# Mutations in a minibinder against a DUF1857-domain-containing protein

The target was a DUF1857-domain-containing protein from Geoglossaceae.

Target sequence: MLFPFAYTVPINPPSASPMLTKDEVWSGLIKKARRAQDYIPIIDHCEIVSEDKDGLVRDVNIKPGFFMPEGLVREEVKWVEKVRLDYTIKGDSPRSIVNLLSEGGGEGELYLTFIFEFNKDVEPGSQEEADTWALYHAGAKKSVEHTVKIIREKKAQELL

Starting binder sequence: SELVEEFYRRSKRIKDKYKKILTTRRLSEEELEELLSEFREEMYEAFDDSARKLKAAGLSVEDLIKMLDTYYDFNVEVFREAGRIIKEQRNQ

Predicted complex (target, then binder):
Amino acid sequence: MLFPFAYTVPINPPSASPMLTKDEVWSGLIKKARRAQDYIPIIDHCEIVSEDKDGLVRDVNIKPGFFMPEGLVREEVKWVEKVRLDYTIKGDSPRSIVNLLSEGGGEGELYLTFIFEFNKDVEPGSQEEADTWALYHAGAKKSVEHTVKIIREKKAQELL
Amino acid sequence: SELVEEFYRRSKRIKDKYKKILTTRRLSEEELEELLSEFREEMYEAFDDSARKLKAAGLSVEDLIKMLDTYYDFNVEVFREAGRIIKEQRNQ
């Protein structure tokens, strides 16, 4: 069955230090697309197959796991400069992930949203379905929060 | 739960091991990349092993989420130290 889920965080809440600009966040998201292993703990390597100004194709090696796909996965990444990145895995169990960067109107008011569309063979109404929703919601939260945290750490270390 | 605490202790030992190597050795960029790959593998094996035990014991989603929190937090700690080394190398 298809599991659509999403999560949003503010990039610069009042407690944030250092503050991140739109360009700095975008730089971090592009670096994540190029070196996913620096951002996603279950990815051990990322090799770029092709790249142009609007996207890339990469091969990622995902560690086999409890709730994650395993093995070598080819991802197509397309982006719109400083707005969004779209990650697509095609095949028998297709997946899509959107990284959406948006502004709220105030100075430094930025939001990062990840939108997931995952397929998993699960019996509707089962306990497995309920557990999958809970884990996907928690995973979305951790993924977005962790990405912002890594980008902020890289700014603090002058590595963006 | 006991499995969550066991995972915390195991993953903390791994995190502390790699932080110590990072703070006491001079590493080339290639050596750092290899070390981080080893760290990711050890952390993942610890997480996967504990997650399988949790599933066999009847799976608590709340406990799995706690383990996931620890897993991500300890990765950040090591990545922070790696970043410090990279910055130092670029300033030399």

All structures and effects were computed by structure prediction, and none was measured in the laboratory.

## 1. D69Y and R84N

Together, D69Y and R84N in binder helix 3 were predicted to improve binding. D69 had formed a salt bridge with target K142, whereas Y69 lay against K142 and A138 and hydrogen-bonded to the A138 backbone. N84 hydrogen-bonded to target Q157, which R84 had only grazed, and binder I65 gained contact with target L135. Broader packing may have outweighed the lost salt bridge, but neither mutation was tested alone. This variant became the parent sequence.

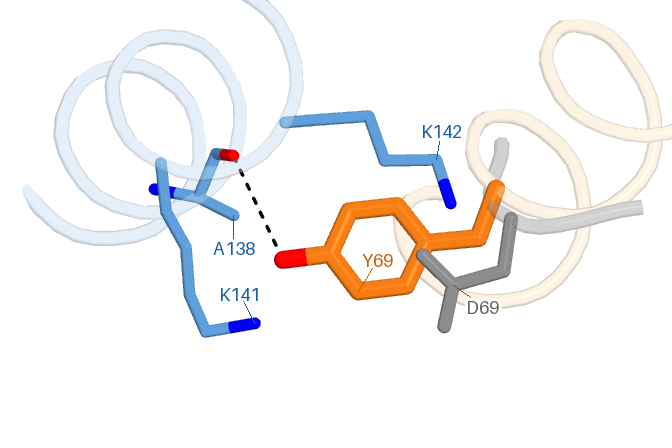
D69Y with target A138, K141 and K142, showing the old side chain in gray, the new in orange and target residues in blue. In every panel, a dashed line is a polar contact in that particular model; some don't hold up in repeat predictions, and the text doesn't count them.

## 2. R52L

R52L in helix 2 left predicted affinity about the same. Neither side chain made lasting contact with the target, which probably explains the indifference, although binder Y44 gained contact with target I42. The mutation was not kept.

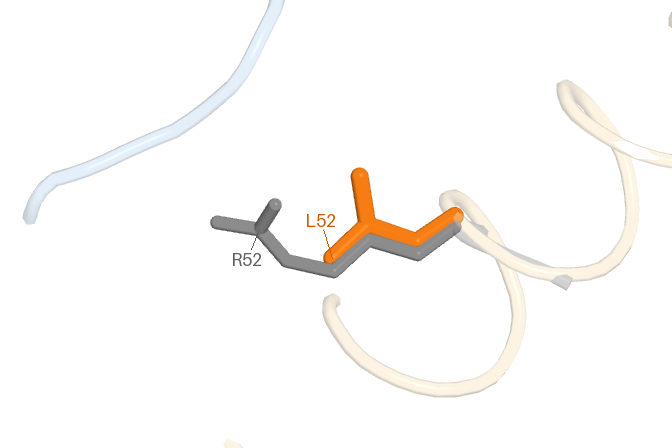
R52L, with no target residue near enough to draw.

## 3. L68I and Y71M

The modelled interface was no better or worse with L68I and Y71M in helix 3. L68 had rested against target F67, while the β-branched I68 only brushed L135. M71 kept the tyrosine's contact with target P41 but lost I42. The contacts did not explain why this thinner packing was tolerated. The parent sequence was retained.

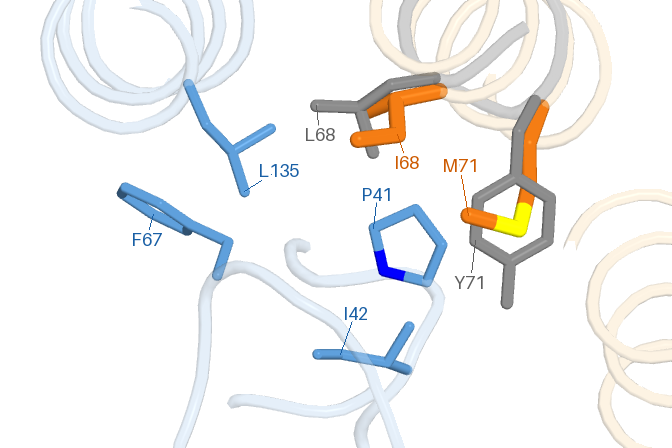
L68I and Y71M with target P41, I42, F67 and L135.

## 4. V76F

Predicted affinity increased with V76F in helix 3. Valine had contacted H146, K149 and I150 on a target helix, and phenylalanine kept these while reaching E153. The larger ring probably covered this surface more fully, including the aliphatic parts of the charged side chains. Elsewhere, binder V61 gained contact with target L135, binder Y71 hydrogen-bonded to the target P41 backbone, and binder R80 no longer sat near the like charge of target K149. V76F joined the parent sequence.

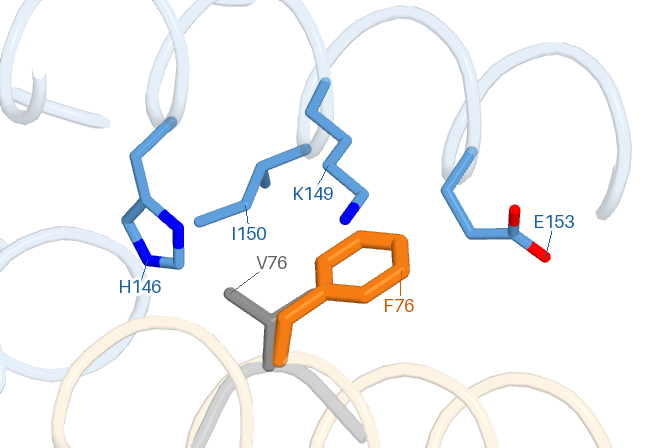
V76F with target H146, K149, I150 and E153.

## 5. I85A

The predicted effect of I85A in helix 3 was neutral. Neither residue engaged the target consistently. Binder V61 lost contact with target L135, and binder Y69 lost its hydrogen bond to target A138, suggesting that both interactions were dispensable. I85 was retained.

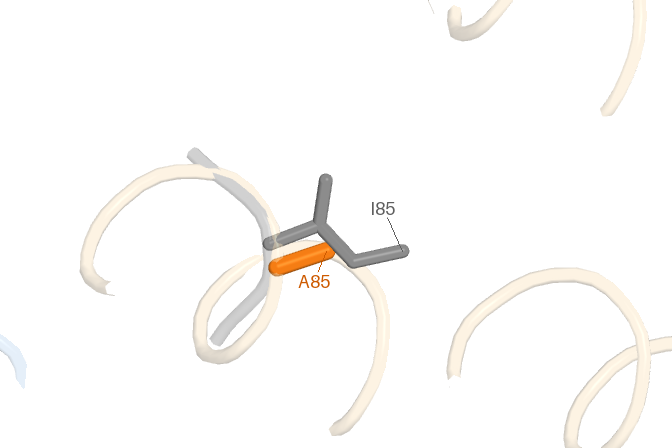
I85A, with no target residue close enough to show.

## 6. Y44W

Y44W in helix 2 was predicted neither to stabilize nor to destabilize the complex. Tyrosine had lain against target I42 and K63 and hydrogen-bonded to the K63 and P64 backbones. Tryptophan preserved the packing and the P64 bond and reached target M68, while binder Y69 lost its bond to target A138. Either aromatic ring appeared to suit these loops, and the parent sequence stood.

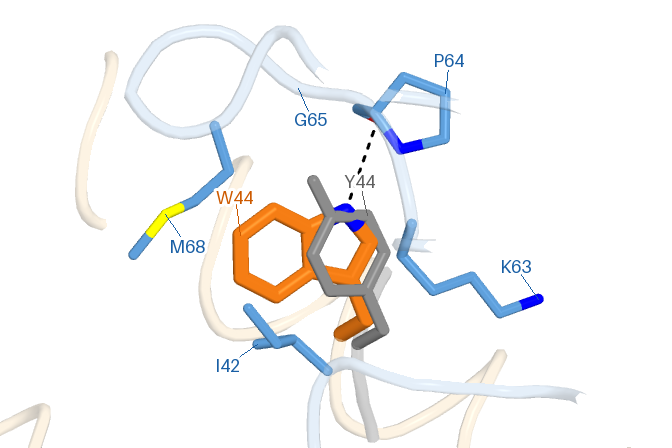
Y44W with target I42, K63, P64, G65 and M68.

## 7. K87H

With K87H, near the end of helix 3, predicted affinity held steady. Histidine kept the lysine's contact with target Q157, bonded to its backbone and also touched E158. Binder R90 lost contact with target L159, possibly offsetting these gains. The mutation was not adopted.

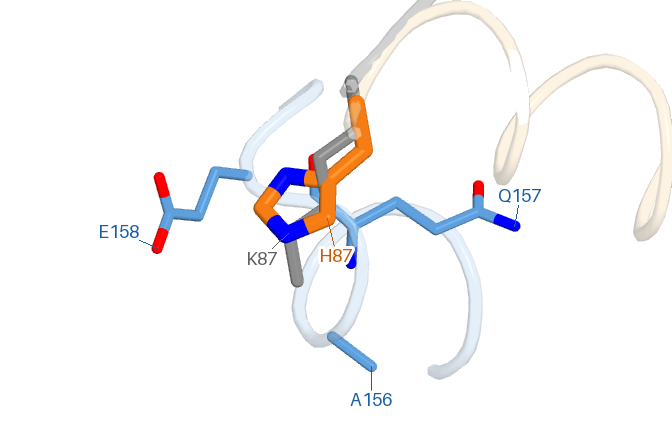
K87H with target A156, Q157 and E158.

## 8. E33D and I85A

Pairing E33D in helix 2 with I85A had no appreciable predicted effect. The shorter D33 preserved the salt bridge to target R35, so charge may matter more than reach here. A85 again made no stable contact, and the same binder V61 and Y69 interactions lapsed as with I85A alone. Neither mutation was kept.

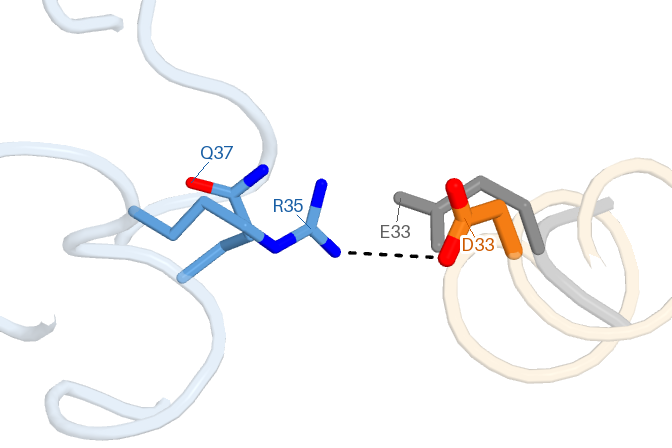
E33D with target R35 and Q37.

## 9. D48H

D48H in helix 2 was predicted to leave binding essentially unchanged. Aspartate had hydrogen-bonded to the target F66 backbone, whereas histidine only skimmed P64 and G65 in the same loop. That bond apparently contributed little. The parent sequence kept D48.

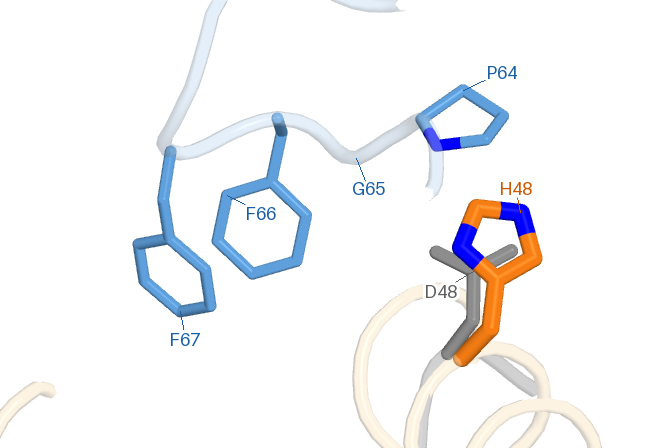
D48H with target P64, G65, F66 and F67.

## 10. A51D and F79Y

A variant carrying A51D in helix 2 and F79Y in helix 3 roughly matched the parent sequence in predicted affinity. D51 gave up alanine's nonpolar contact with target F66 and scarcely reached G65. Y79 retained target D38 but lost I150 and K154. Binder Y71 lost its bond to target P41, but new packing may have compensated: binder F47 met target G65 and F66, and Y71 also met F66. Both mutations were set aside.

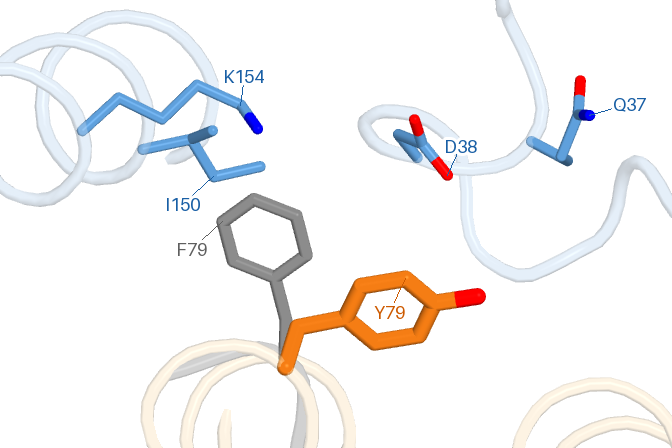
F79Y with target Q37, D38, I150 and K154.

## 11. Y44D

Y44D was predicted to impair binding. Aspartate formed a salt bridge with target K63 but lost the tyrosine's contact with I42 and its backbone hydrogen bonds. Binder R40 gained bonds to the target backbone, while binder Y69 lost its bond to target A138 and binder F79 parted from target D38. Since tryptophan was tolerated, the likely cause was the loss of aromatic packing, which a charge pair did not replace. Y44 was retained.

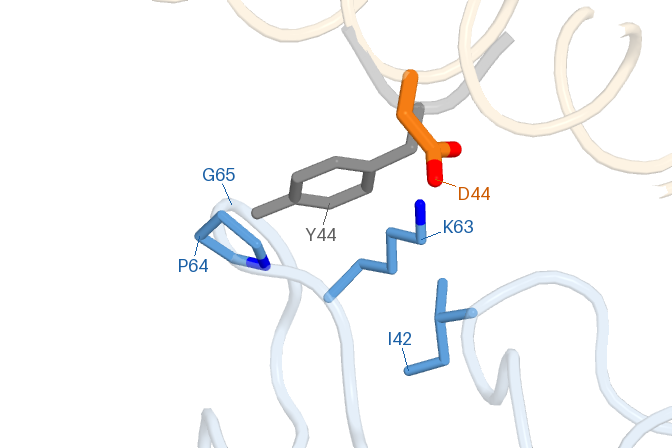
Y44D with target I42, K63, P64 and G65.

## 12. D48H and M67L

The modelled interface neither improved nor deteriorated when D48H was combined with M67L in helix 3. H48 again lost the backbone bond, making only glancing contact with target P64 and F66, while binder F47 gained contact with F66. Binder position 67 had no persistent target partner with either residue, consistent with a minor role. The parent sequence was unchanged.

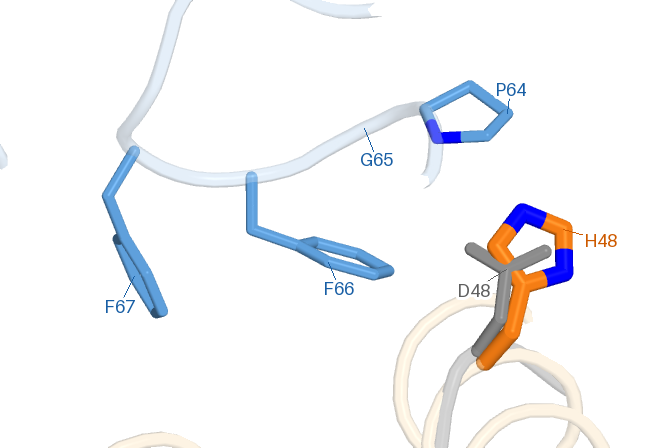
D48H with target P64, G65, F66 and F67.

## 13. I86L and Q89I

I86L and Q89I, late in helix 3, made little difference to predicted affinity. Leucine preserved isoleucine's hydrophobic contact with target L159, and neither Q89 nor I89 engaged the target steadily. Binder R90 lost target L159. Binder R40 gained a bond to the target Q37 backbone and a salt bridge with D38, but approached the positive R35, so these shifts may have cancelled. Neither mutation was carried forward.

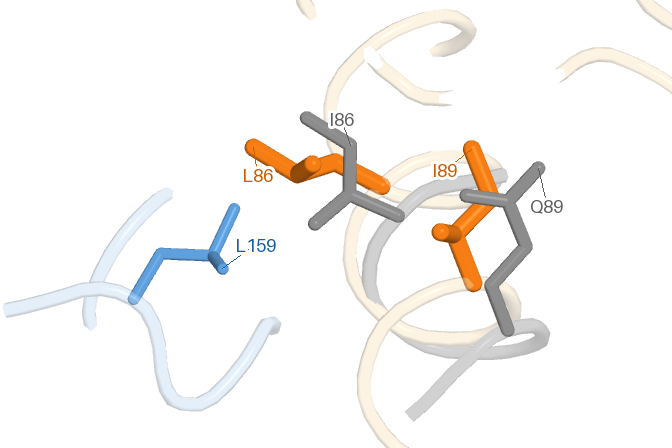
I86L and Q89I with target L159.

## 14. Y44W and K87H

Combined, Y44W and K87H had a neutral predicted effect, as each had alone. W44 lay against target I42 and K63 without the tyrosine's backbone bonds, suggesting that packing mattered more. H87 again added the target Q157 backbone and E158 to its contacts, while binder Y69 lost its hydrogen bond and binder R90 its contact with target L159. The parent sequence remained in place.

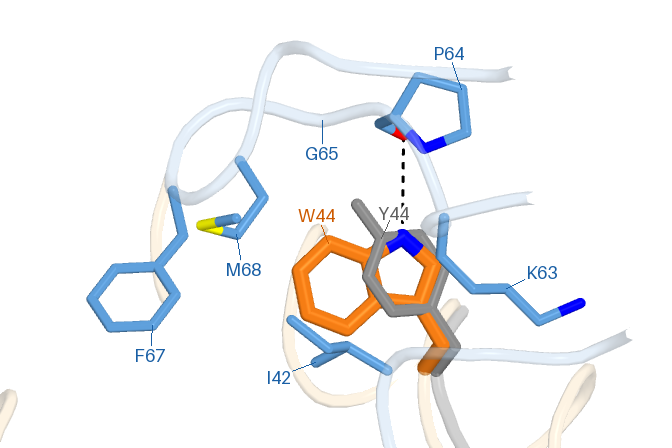
Y44W with target I42, K63, P64, G65, F67 and M68.

## 15. E33D and Y44W

Predicted affinity stayed level with E33D and Y44W. D33 maintained the salt bridge to target R35, and W44 kept target I42 and K63 while losing the backbone bonds. Conserving charge and aromatic character appeared sufficient, even though binder V61 lost target L135 and binder Y69 lost its hydrogen bond. The variant was not adopted.

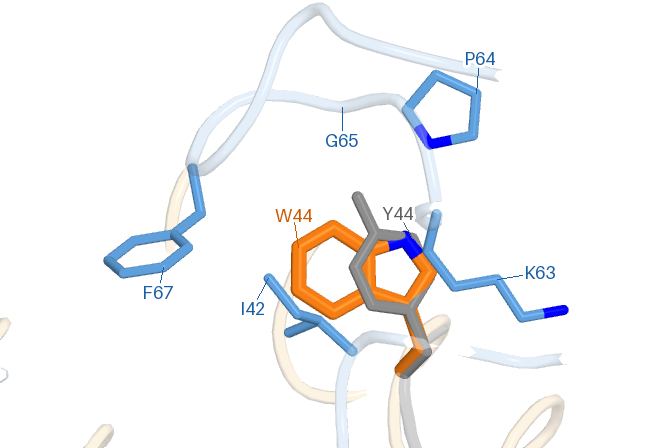
Y44W with target I42, K63, P64, G65 and F67.

## 16. D73S

D73S in helix 3 was predicted to destabilize the complex severely. D73 had formed a salt bridge with target K142, which neutral serine cannot make. The variant could not be placed reliably on the target, so its contacts were uncertain. The charge pair may have been especially important because D69Y had already removed another acidic partner of K142. D73 was retained.

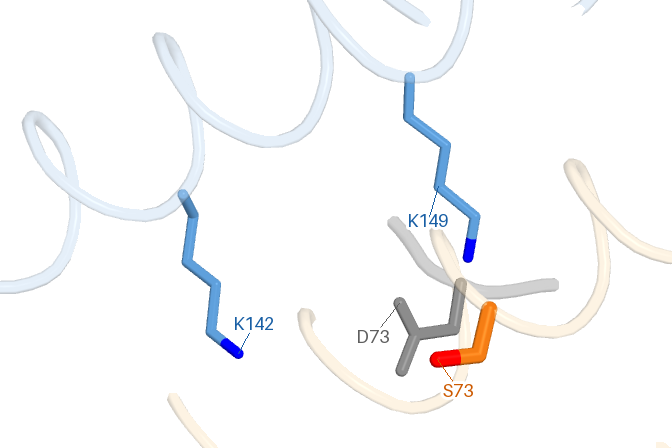
D73S with target K142 and K149.

## 17. Y72D

The modelled interface deteriorated sharply with Y72D in helix 3. Tyrosine had spanned target P41 in a loop and K142 and H146 in a helix, whereas aspartate touched only K142. Binder Y71 lost its bond to target P41 and binder R90 lost target L159, although binder K87 gained a bond to the target A156 backbone. A short, charged side chain probably could not fill the space left by the ring. The mutation was rejected.

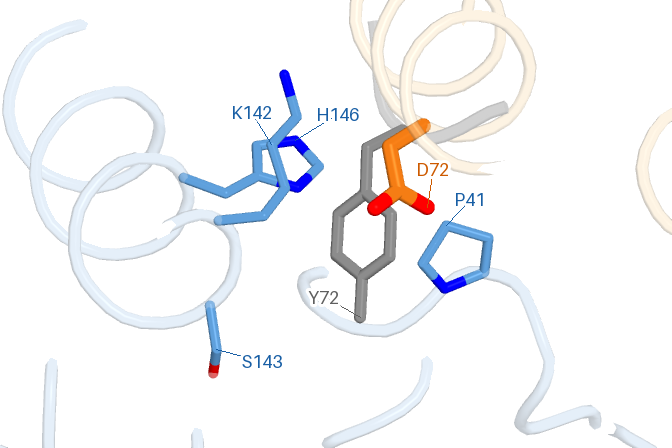
Y72D with target P41, K142, S143 and H146.

## Final design and target preferences

The best design carried D69Y, V76F and R84N. Its interface was modelled with confidence, and it was predicted to bind far better than the starting design.

Final binder sequence: SELVEEFYRRSKRIKDKYKKILTTRRLSEEELEELLSEFREEMYEAFDDSARKLKAAGLSVEDLIKMLYTYYDFNFEVFREAGNIIKEQRNQ

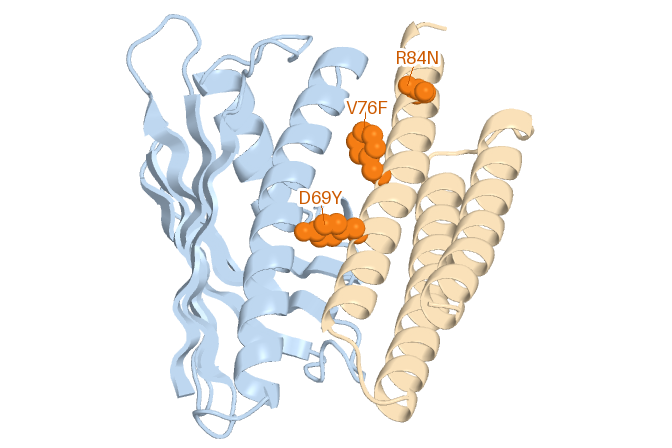
The final complex, with the target in pale blue, the binder in pale orange and side chains that differ from the start as orange spheres.

The predictions favored aromatic side chains along binder helix 3: Y72 spanning target P41, K142 and H146, and F76 covering target H146, K149, I150 and E153. They also favored an acid at binder position 73, paired with target K142, and tyrosine or tryptophan at binder position 44, against target I42 and K63. Binder Y69 and N84 were favored as a pair, with their separate contributions unresolved.

Conservative mutations at binder positions 33 and 86 were tolerated, and variants altering positions without stable target contact (52, 67, 85 and 89) brought no predicted gain. The changes to avoid, according to the predictions, were replacing the ring at binder position 44 or 72 with aspartate, even beside a target lysine, and removing the charge at position 73.